Designing a minibinder against a thioesterase domain

How do you grip a surface that is part bare backbone and part grease? That is the problem posed by our target, a thioesterase domain-containing protein from unclassified Desulfobacterales. The site pairs the edge of a beta strand, which needs hydrogen-bond partners, with a neighboring patch of aromatic rings, which needs nonpolar cover. Our binder is a 71-residue miniprotein. Every structure and binding outcome here is a prediction from a computed model, not a measurement.

The target sequence: MDGFKTRRVIRLKETDGAGVIFFVNYFAFAHETYELFMEEIGYSLGRIIQQESFLLPIVHAESDYHRMLKLEDSITIVLNVSRIGRTSFTVVYDYFLEDEELAATVKTVHVCVDKTTLKKRPIPEELRQALEEYEKA

The starting binder: SGFSLRLVIDFDENGNAVARIEELGTDSPEAQEKVDKIMERFEEKAKEGPVSLEEAAKYMEEFLEVFAKAS

Predicted structure:
């Protein structure tokens, strides 16, 4: 599997009383993976918020679910960039169980905006180049 | 696998997250009947206007509970 990877085990706090994952944690795991990814490519969210002239808000998301995630399941979350446009990019998060069965997919569309005006702007070239290293063909 | 469930999230003109539930199916006839009833309620709610992500999440939990019992 190509892409940026994180691994985790489903913990009790993330599940209901029957050990089935709370729905919101699919997005929490994707967001954590996104934060780690952005840090890895040199654009941590802290750097963006405090130093850069742009923000990357999410404007659309989709998710597909196929297998339950349960207490003590081990998963690998694989992040890829599926499309890079002039002002936007799509991040895809695939959740694999230990047997490599796909349990879920989350997709988020991010738009680059000027931090002050909140109007769309081109993705900075250095960031675009870093994202391209993770673009899935 | 034994089921397919899809959630789509967009943002309205005020920046509020709104959601739709699409593509529902399972290979368990018993589970499919329960899923269809939950989906009927969601669709009736959606006819009243955009469904917030918070409200849609309640339906998503119901679907997940059905699938968990079927597995």

At the outset, the binder's first strand runs alongside target residues H60 to Y65, and its second helix lies over target F23 and M68. Each round mutates the current lead, meaning the best design so far, and is judged against it.

Round 1. We begin with L64F, in the binder's second helix, and the predicted consequence for complex formation is a gain. Leucine touches target F23 and M68; phenylalanine keeps both and also reaches Y26 and Y65. The larger, flat ring probably fills this aromatic hollow more completely, outweighing the loss of packing between binder E61 and target F23. This becomes the current lead.

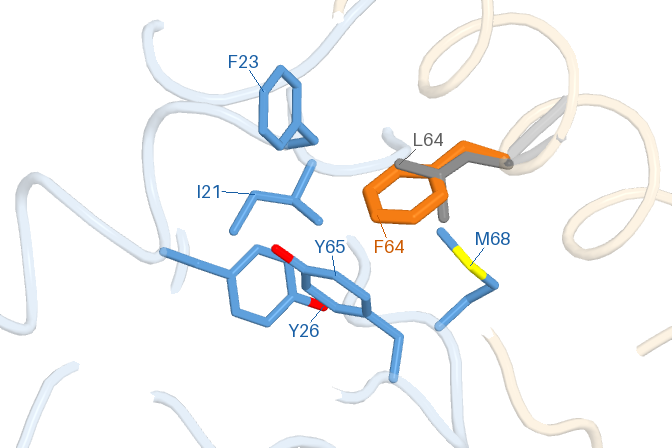
L64F beside target I21, F23, Y26, Y65 and M68, with the old side chain in gray, the new one in orange and target residues in blue. Throughout, dashed lines are the polar contacts of just the one model drawn; the discussion ignores those that don't recur across predictions.

Round 2. For E62Q, in the same helix, the computed binding call is no real change. Neither side chain makes steady contact with the target, so removing this charge appears to matter little. Binder E65 is no longer close to the like-charged target D16, but that brings no evident benefit. The lead stays.

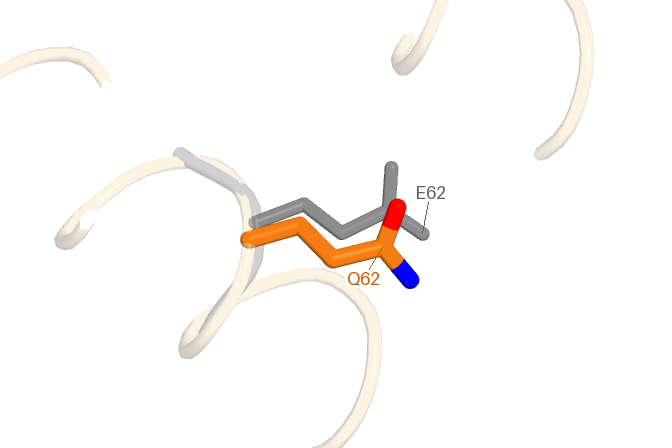
E62Q, with no target residue near enough to draw.

Round 3. If we make R20V, in the binder's second strand, it is expected to bind about equally well. Trading a long, positive side chain for a short, branched one is a big chemical step, but neither has a steady partner on the target. We keep arginine.

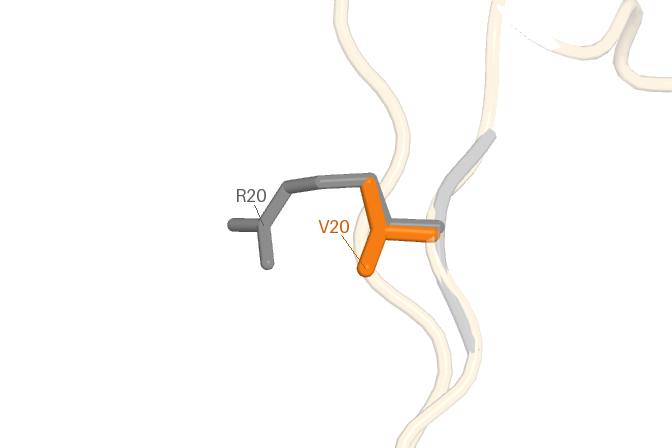
R20V, with no target residue within drawing range.

Round 4. Next is K47A, in the binder's first helix, and the prediction is level with the current lead. Lysine and alanine both lack lasting target contacts. Elsewhere, binder F11 picks up packing against target I58, with no noticeable payoff, and the mutation is set aside.

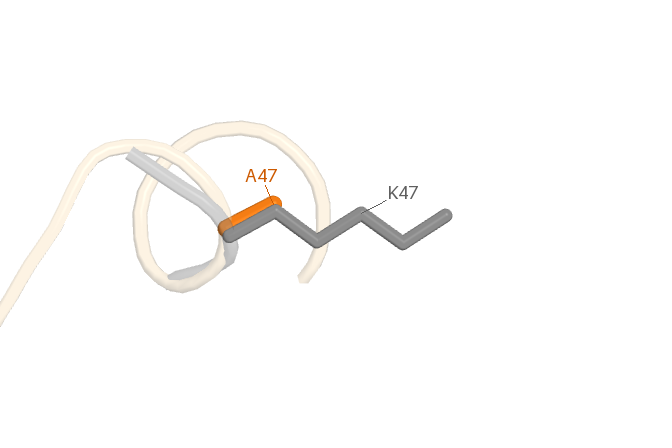
K47A, shown without target residues because none is close enough.

Round 5. After L5V, in the first strand, the modelled binder holds the target more loosely than the current lead does. Both residues hydrogen-bond backbone to backbone with target Y65 and pack against it, so the local contacts don't explain the drop. Valine's shorter reach may cover the ring less well. Binder R6 also loses its salt bridge to target E62, while binder F11 and E61 gain packing. Leucine stays.

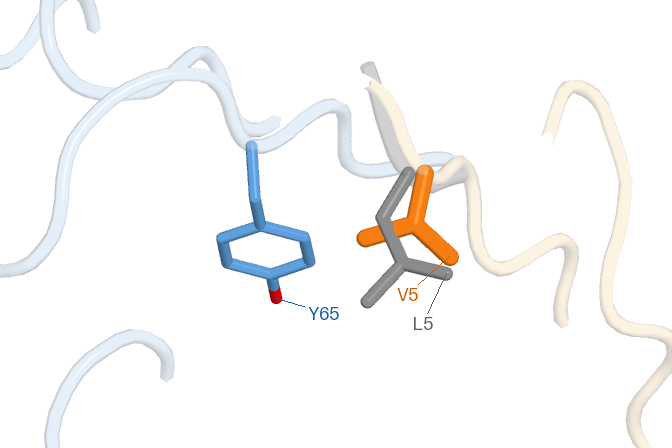
L5V next to target Y65.

Round 6. With F3S, near the start of that strand, the computed interface is far worse. Phenylalanine lies across target Y65, H66, R67 and M68, with backbone hydrogen bonding to H66. Serine only grazes Y65 to R67, and that bonding is gone, as is the bridge from binder R6 to target E62. The ring seems to pin down this end of the strand, so we keep it.

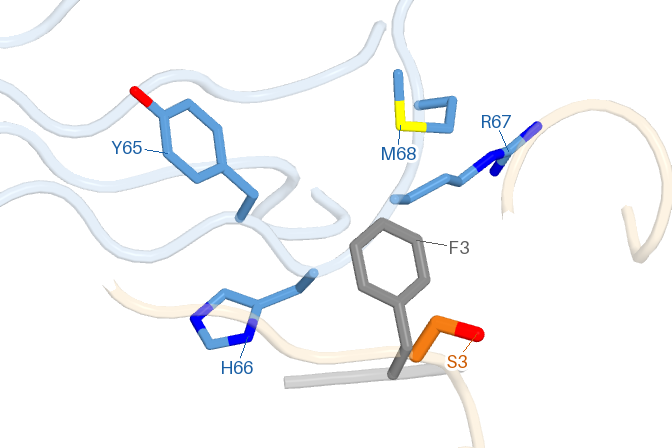
F3S with target Y65, H66, R67 and M68.

Round 7. Now R6P, in the middle of the first strand: the predicted effect on complex formation is a large loss. Arginine packs against target D64 and forms salt bridges with E62 and D64, whereas proline just brushes S63 and D64. Proline has no charge and no backbone NH, and it fits poorly in a regular strand, so both electrostatics and geometry may suffer. New hydrogen bonds from binder S4 and L5 to target D64 don't compensate. The lead is unchanged.

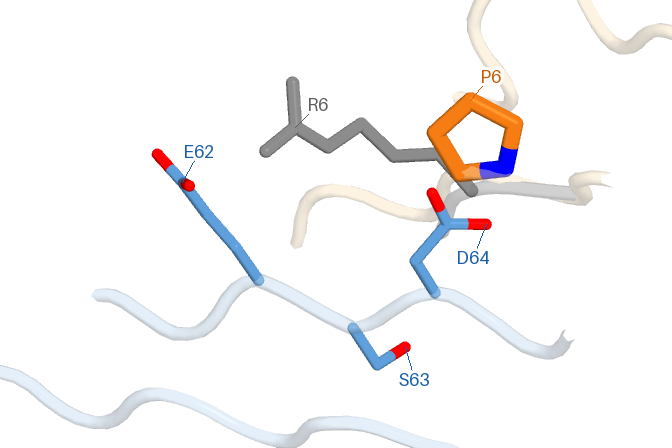
R6P opposite target E62, S63 and D64.

Round 8. For G2P, S52P and S71Q together, all in loops, the predicted binding call is a gain. Binder P2 packs against target R67, which glycine hardly touched, and binder S1 settles against target H66. Position 52 has no steady target contact either way. Q71 gives up serine's hydrogen bond to target K70 and skims R67 and M68, while binder L7 loses its packing on target F27. Prolines may help by stiffening the loops, but we cannot credit any one mutation. All three join the current lead.

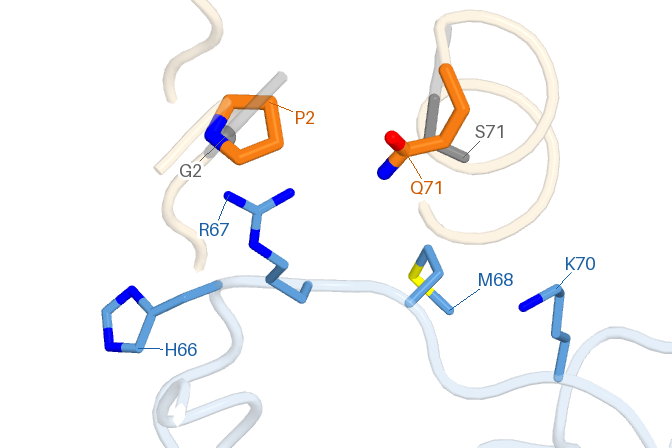
S71Q and G2P near target H66, R67, M68 and K70.

Round 9. If we combine S4A in the first strand with F63L and F67L in the second helix, the binder is expected to bind about as well as before. Position 4 stays in glancing contact with target Y65 and H66, and position 63 has no steady partner. L67 loses most of phenylalanine's contact with target M68. Binder L7 and Q71 gain packing while L53 loses some, so small effects may cancel. None of these is carried forward.

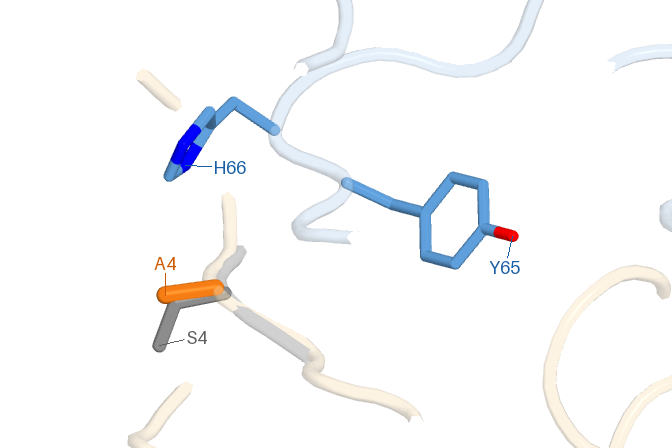
S4A beside target Y65 and H66.

Round 10. Next come R6Y and I9L in the first strand with A57W in the second helix, predicted to be a large step back from the current lead. Tyrosine trades arginine's salt bridge with target D64 for packing on E62. Tryptophan touches target V24 as well as F23. Most tellingly, the pose shifts: the backbone partner of binder position 9 moves from target A61 to V59, and binder F3 and L5 now pair with target Y65 and S63. The strand has slipped by two residues, and position 9 no longer reaches target F27. We can't tell which mutation drives the slip, and we drop all three.

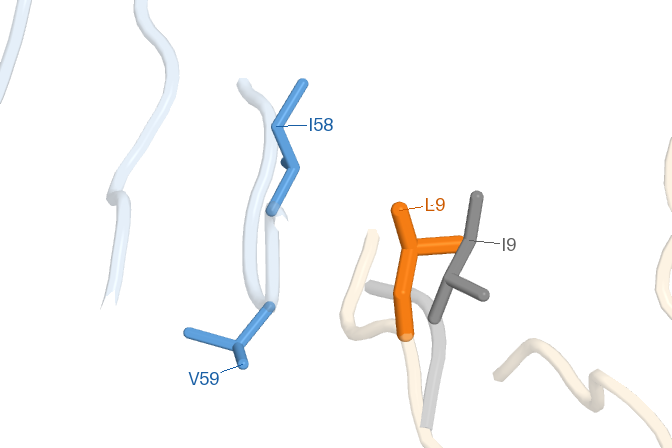
I9L with target I58 and V59, the old binder laid onto the new pose.

Round 11. After E61A, F64L and F67I, all in the second helix, the modelled grip is looser than the current lead's. Binder E61 packs against target F22 and F23 and hydrogen-bonds to the F23 backbone; alanine does none of this. L64 retains only target M68, letting go of F23, Y26 and Y65, while I67 still touches M68. Thinner cover over the aromatic patch is a plausible cause, consistent with round 1, though the effects aren't separated. The lead stands.

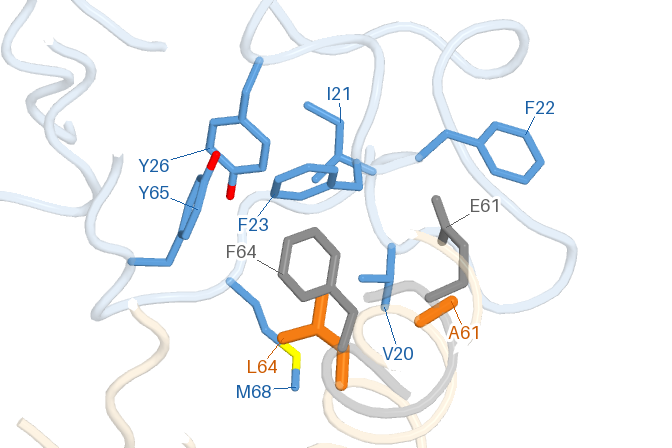
F64L and E61A among target residues including F22, F23, Y26, Y65 and M68.

Round 12. With L5Y, R6Q and F64Y, the computed interface is far worse. The model cannot place the binder reliably, so we have no new contacts to read. Chemically, we have enlarged the side chain against target Y65, removed the charge facing target D64 and added a hydroxyl to the ring in the aromatic hollow. Any of these could contribute, and none is kept.

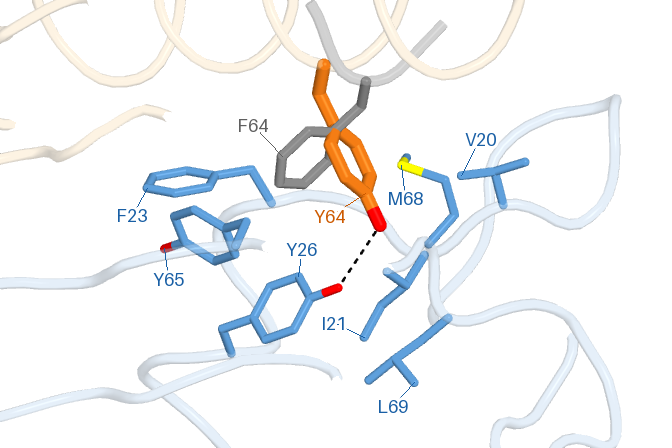
F64Y with surrounding target residues, including F23, Y26, Y65 and M68.

Round 13. We return to L5V, now in the current lead, and the predicted consequence for the complex is a loss. Again the backbone hydrogen bond and packing with target Y65 survive. This time binder L53 comes off target F23, while binder L7 regains target F27. The contacts leave the cause unclear, but the same result in two backgrounds supports keeping leucine.

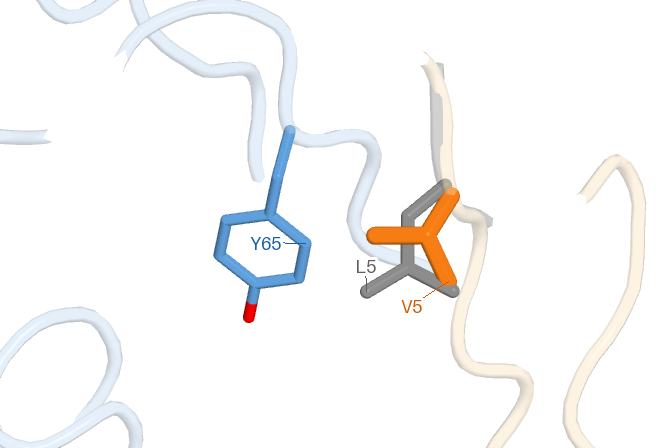
L5V against target Y65.

Round 14. For L7M, in the first strand, the computed binding call is essentially no change. Methionine, like leucine, packs against target F23 and pairs through its backbone with target S63. This position seems to accept either of these similarly sized nonpolar side chains. The lead keeps leucine.

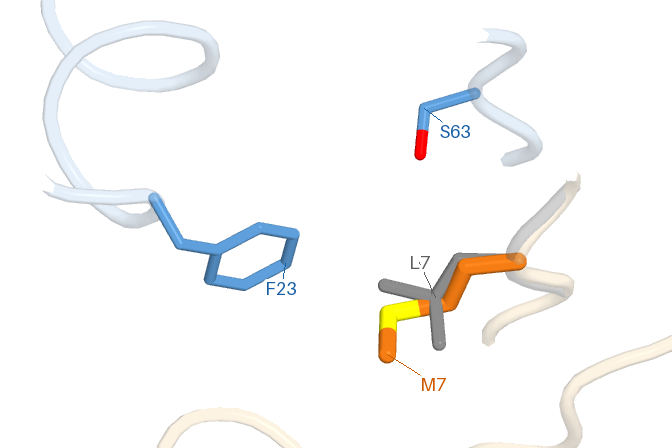
L7M with target F23 and S63.

Round 15. If we make S4A alone, the binder is expected to bind worse. Both side chains only skim target Y65 and H66, so the position's own contacts offer no explanation. Nearby, binder P2 loses its packing on target R67 and L5 its packing on target Y65, although S1 gains a hydrogen bond to the target H66 backbone. The strand's end may sit differently, yet the same mutation carried no net cost with its companions in round 9. Serine stays.

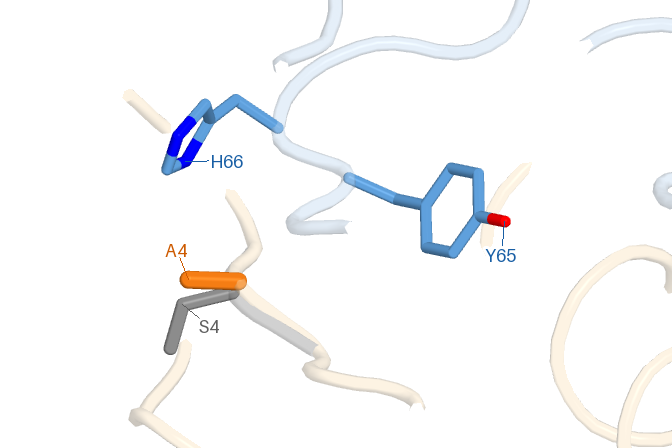
S4A alongside target Y65 and H66.

Round 16. Now F3S with A57V and M60Y, predicted to fall far behind the current lead. No trustworthy binding arrangement emerges. In the lead, binder F3 covers target Y65 to M68, binder A57 touches target F23, and binder M60 touches target F23 and Y65. Round 6 suggests that F3S alone could account for a large loss, so we learn little about the bulkier helix residues. We discard the set.

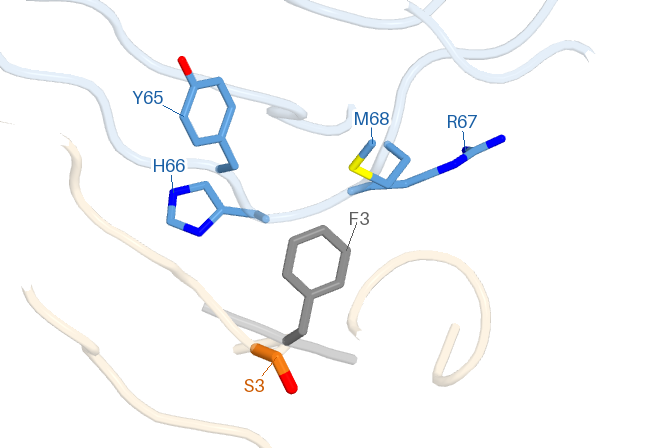
F3S near target Y65, H66, R67 and M68.

Round 17. After N16E, in the binder's second strand, the modelled hold on the target is about as tight as the current lead's. Neither residue has a steady target contact, so the new charge apparently has nothing to engage. Binder Q71 gains packing on target R67 without changing the verdict, and asparagine remains.

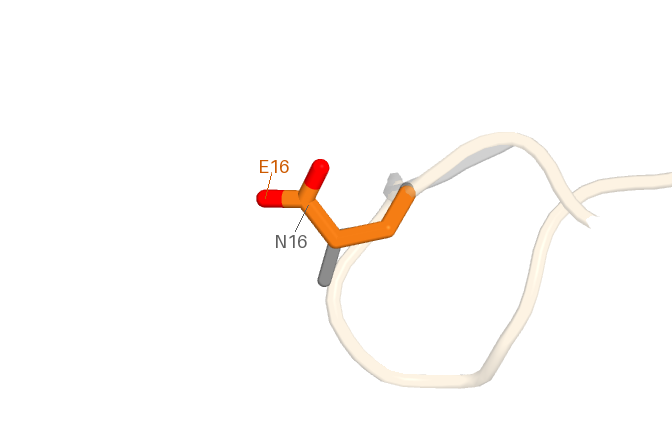
N16E, with no target residue close enough to appear.

Round 18. With R6P, M60K and F64Q, the computed interface is far worse. The binder's placement is too uncertain to assign contacts. Proline removes the salt bridge to target D64, and was already costly alone in round 7. Lysine and glutamine put polar groups where binder M60 and F64 covered target F23 and Y65, which probably adds a penalty, though this round can't show that. The lead is retained.

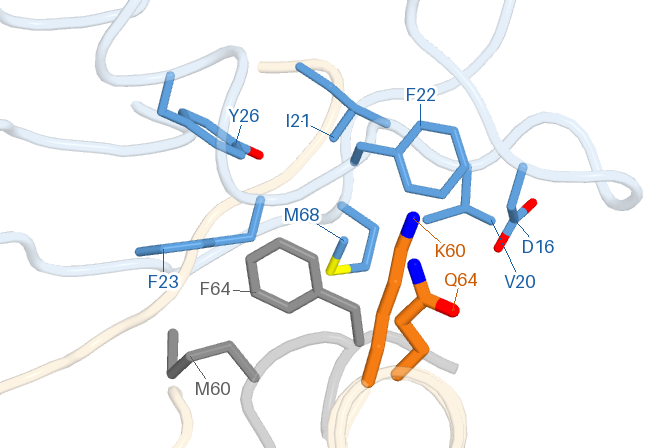
F64Q and M60K near target residues including F22, F23, Y26 and M68, with the variant laid onto the earlier design's pose.

The best design overall is the one from round 8, carrying G2P, S52P, L64F and S71Q. It is predicted to bind far better than the starting design, with a confidently modelled interface.

The final binder: SPFSLRLVIDFDENGNAVARIEELGTDSPEAQEKVDKIMERFEEKAKEGPVPLEEAAKYMEEFFEVFAKAQ

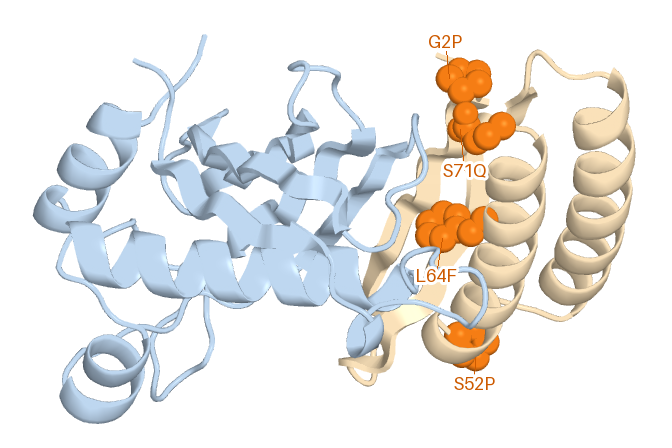
The whole final complex, with the target in pale blue, the binder in pale orange and side chains that differ from the start as orange spheres.

So what does this target want? The predictions favor a strand held in register, with binder L5, L7 and I9 pairing through their backbones with target Y65, S63 and A61. Along that strand, they favor an aromatic ring at position 3 across target Y65 to M68, leucine at 5, a positive arginine at 6 facing target D64, and leucine or methionine at 7 against target F23.

On the binder's helix, the favored residue at 64 is phenylalanine, nestled among target F23, Y26, Y65 and M68. Binder M60 and E61 add cover over the patch, though neither is tested alone. The loop changes at 2, 52 and 71 are favored as a set, while the swaps at binder positions 16, 20, 47 and 62, away from the contact surface, make little predicted difference.

The predictions argue against shrinking the side chains at 3, 4 or 5, putting proline at 6, and letting the strand slip. More tentatively, they also argue against bringing polar groups onto the target's aromatic patch.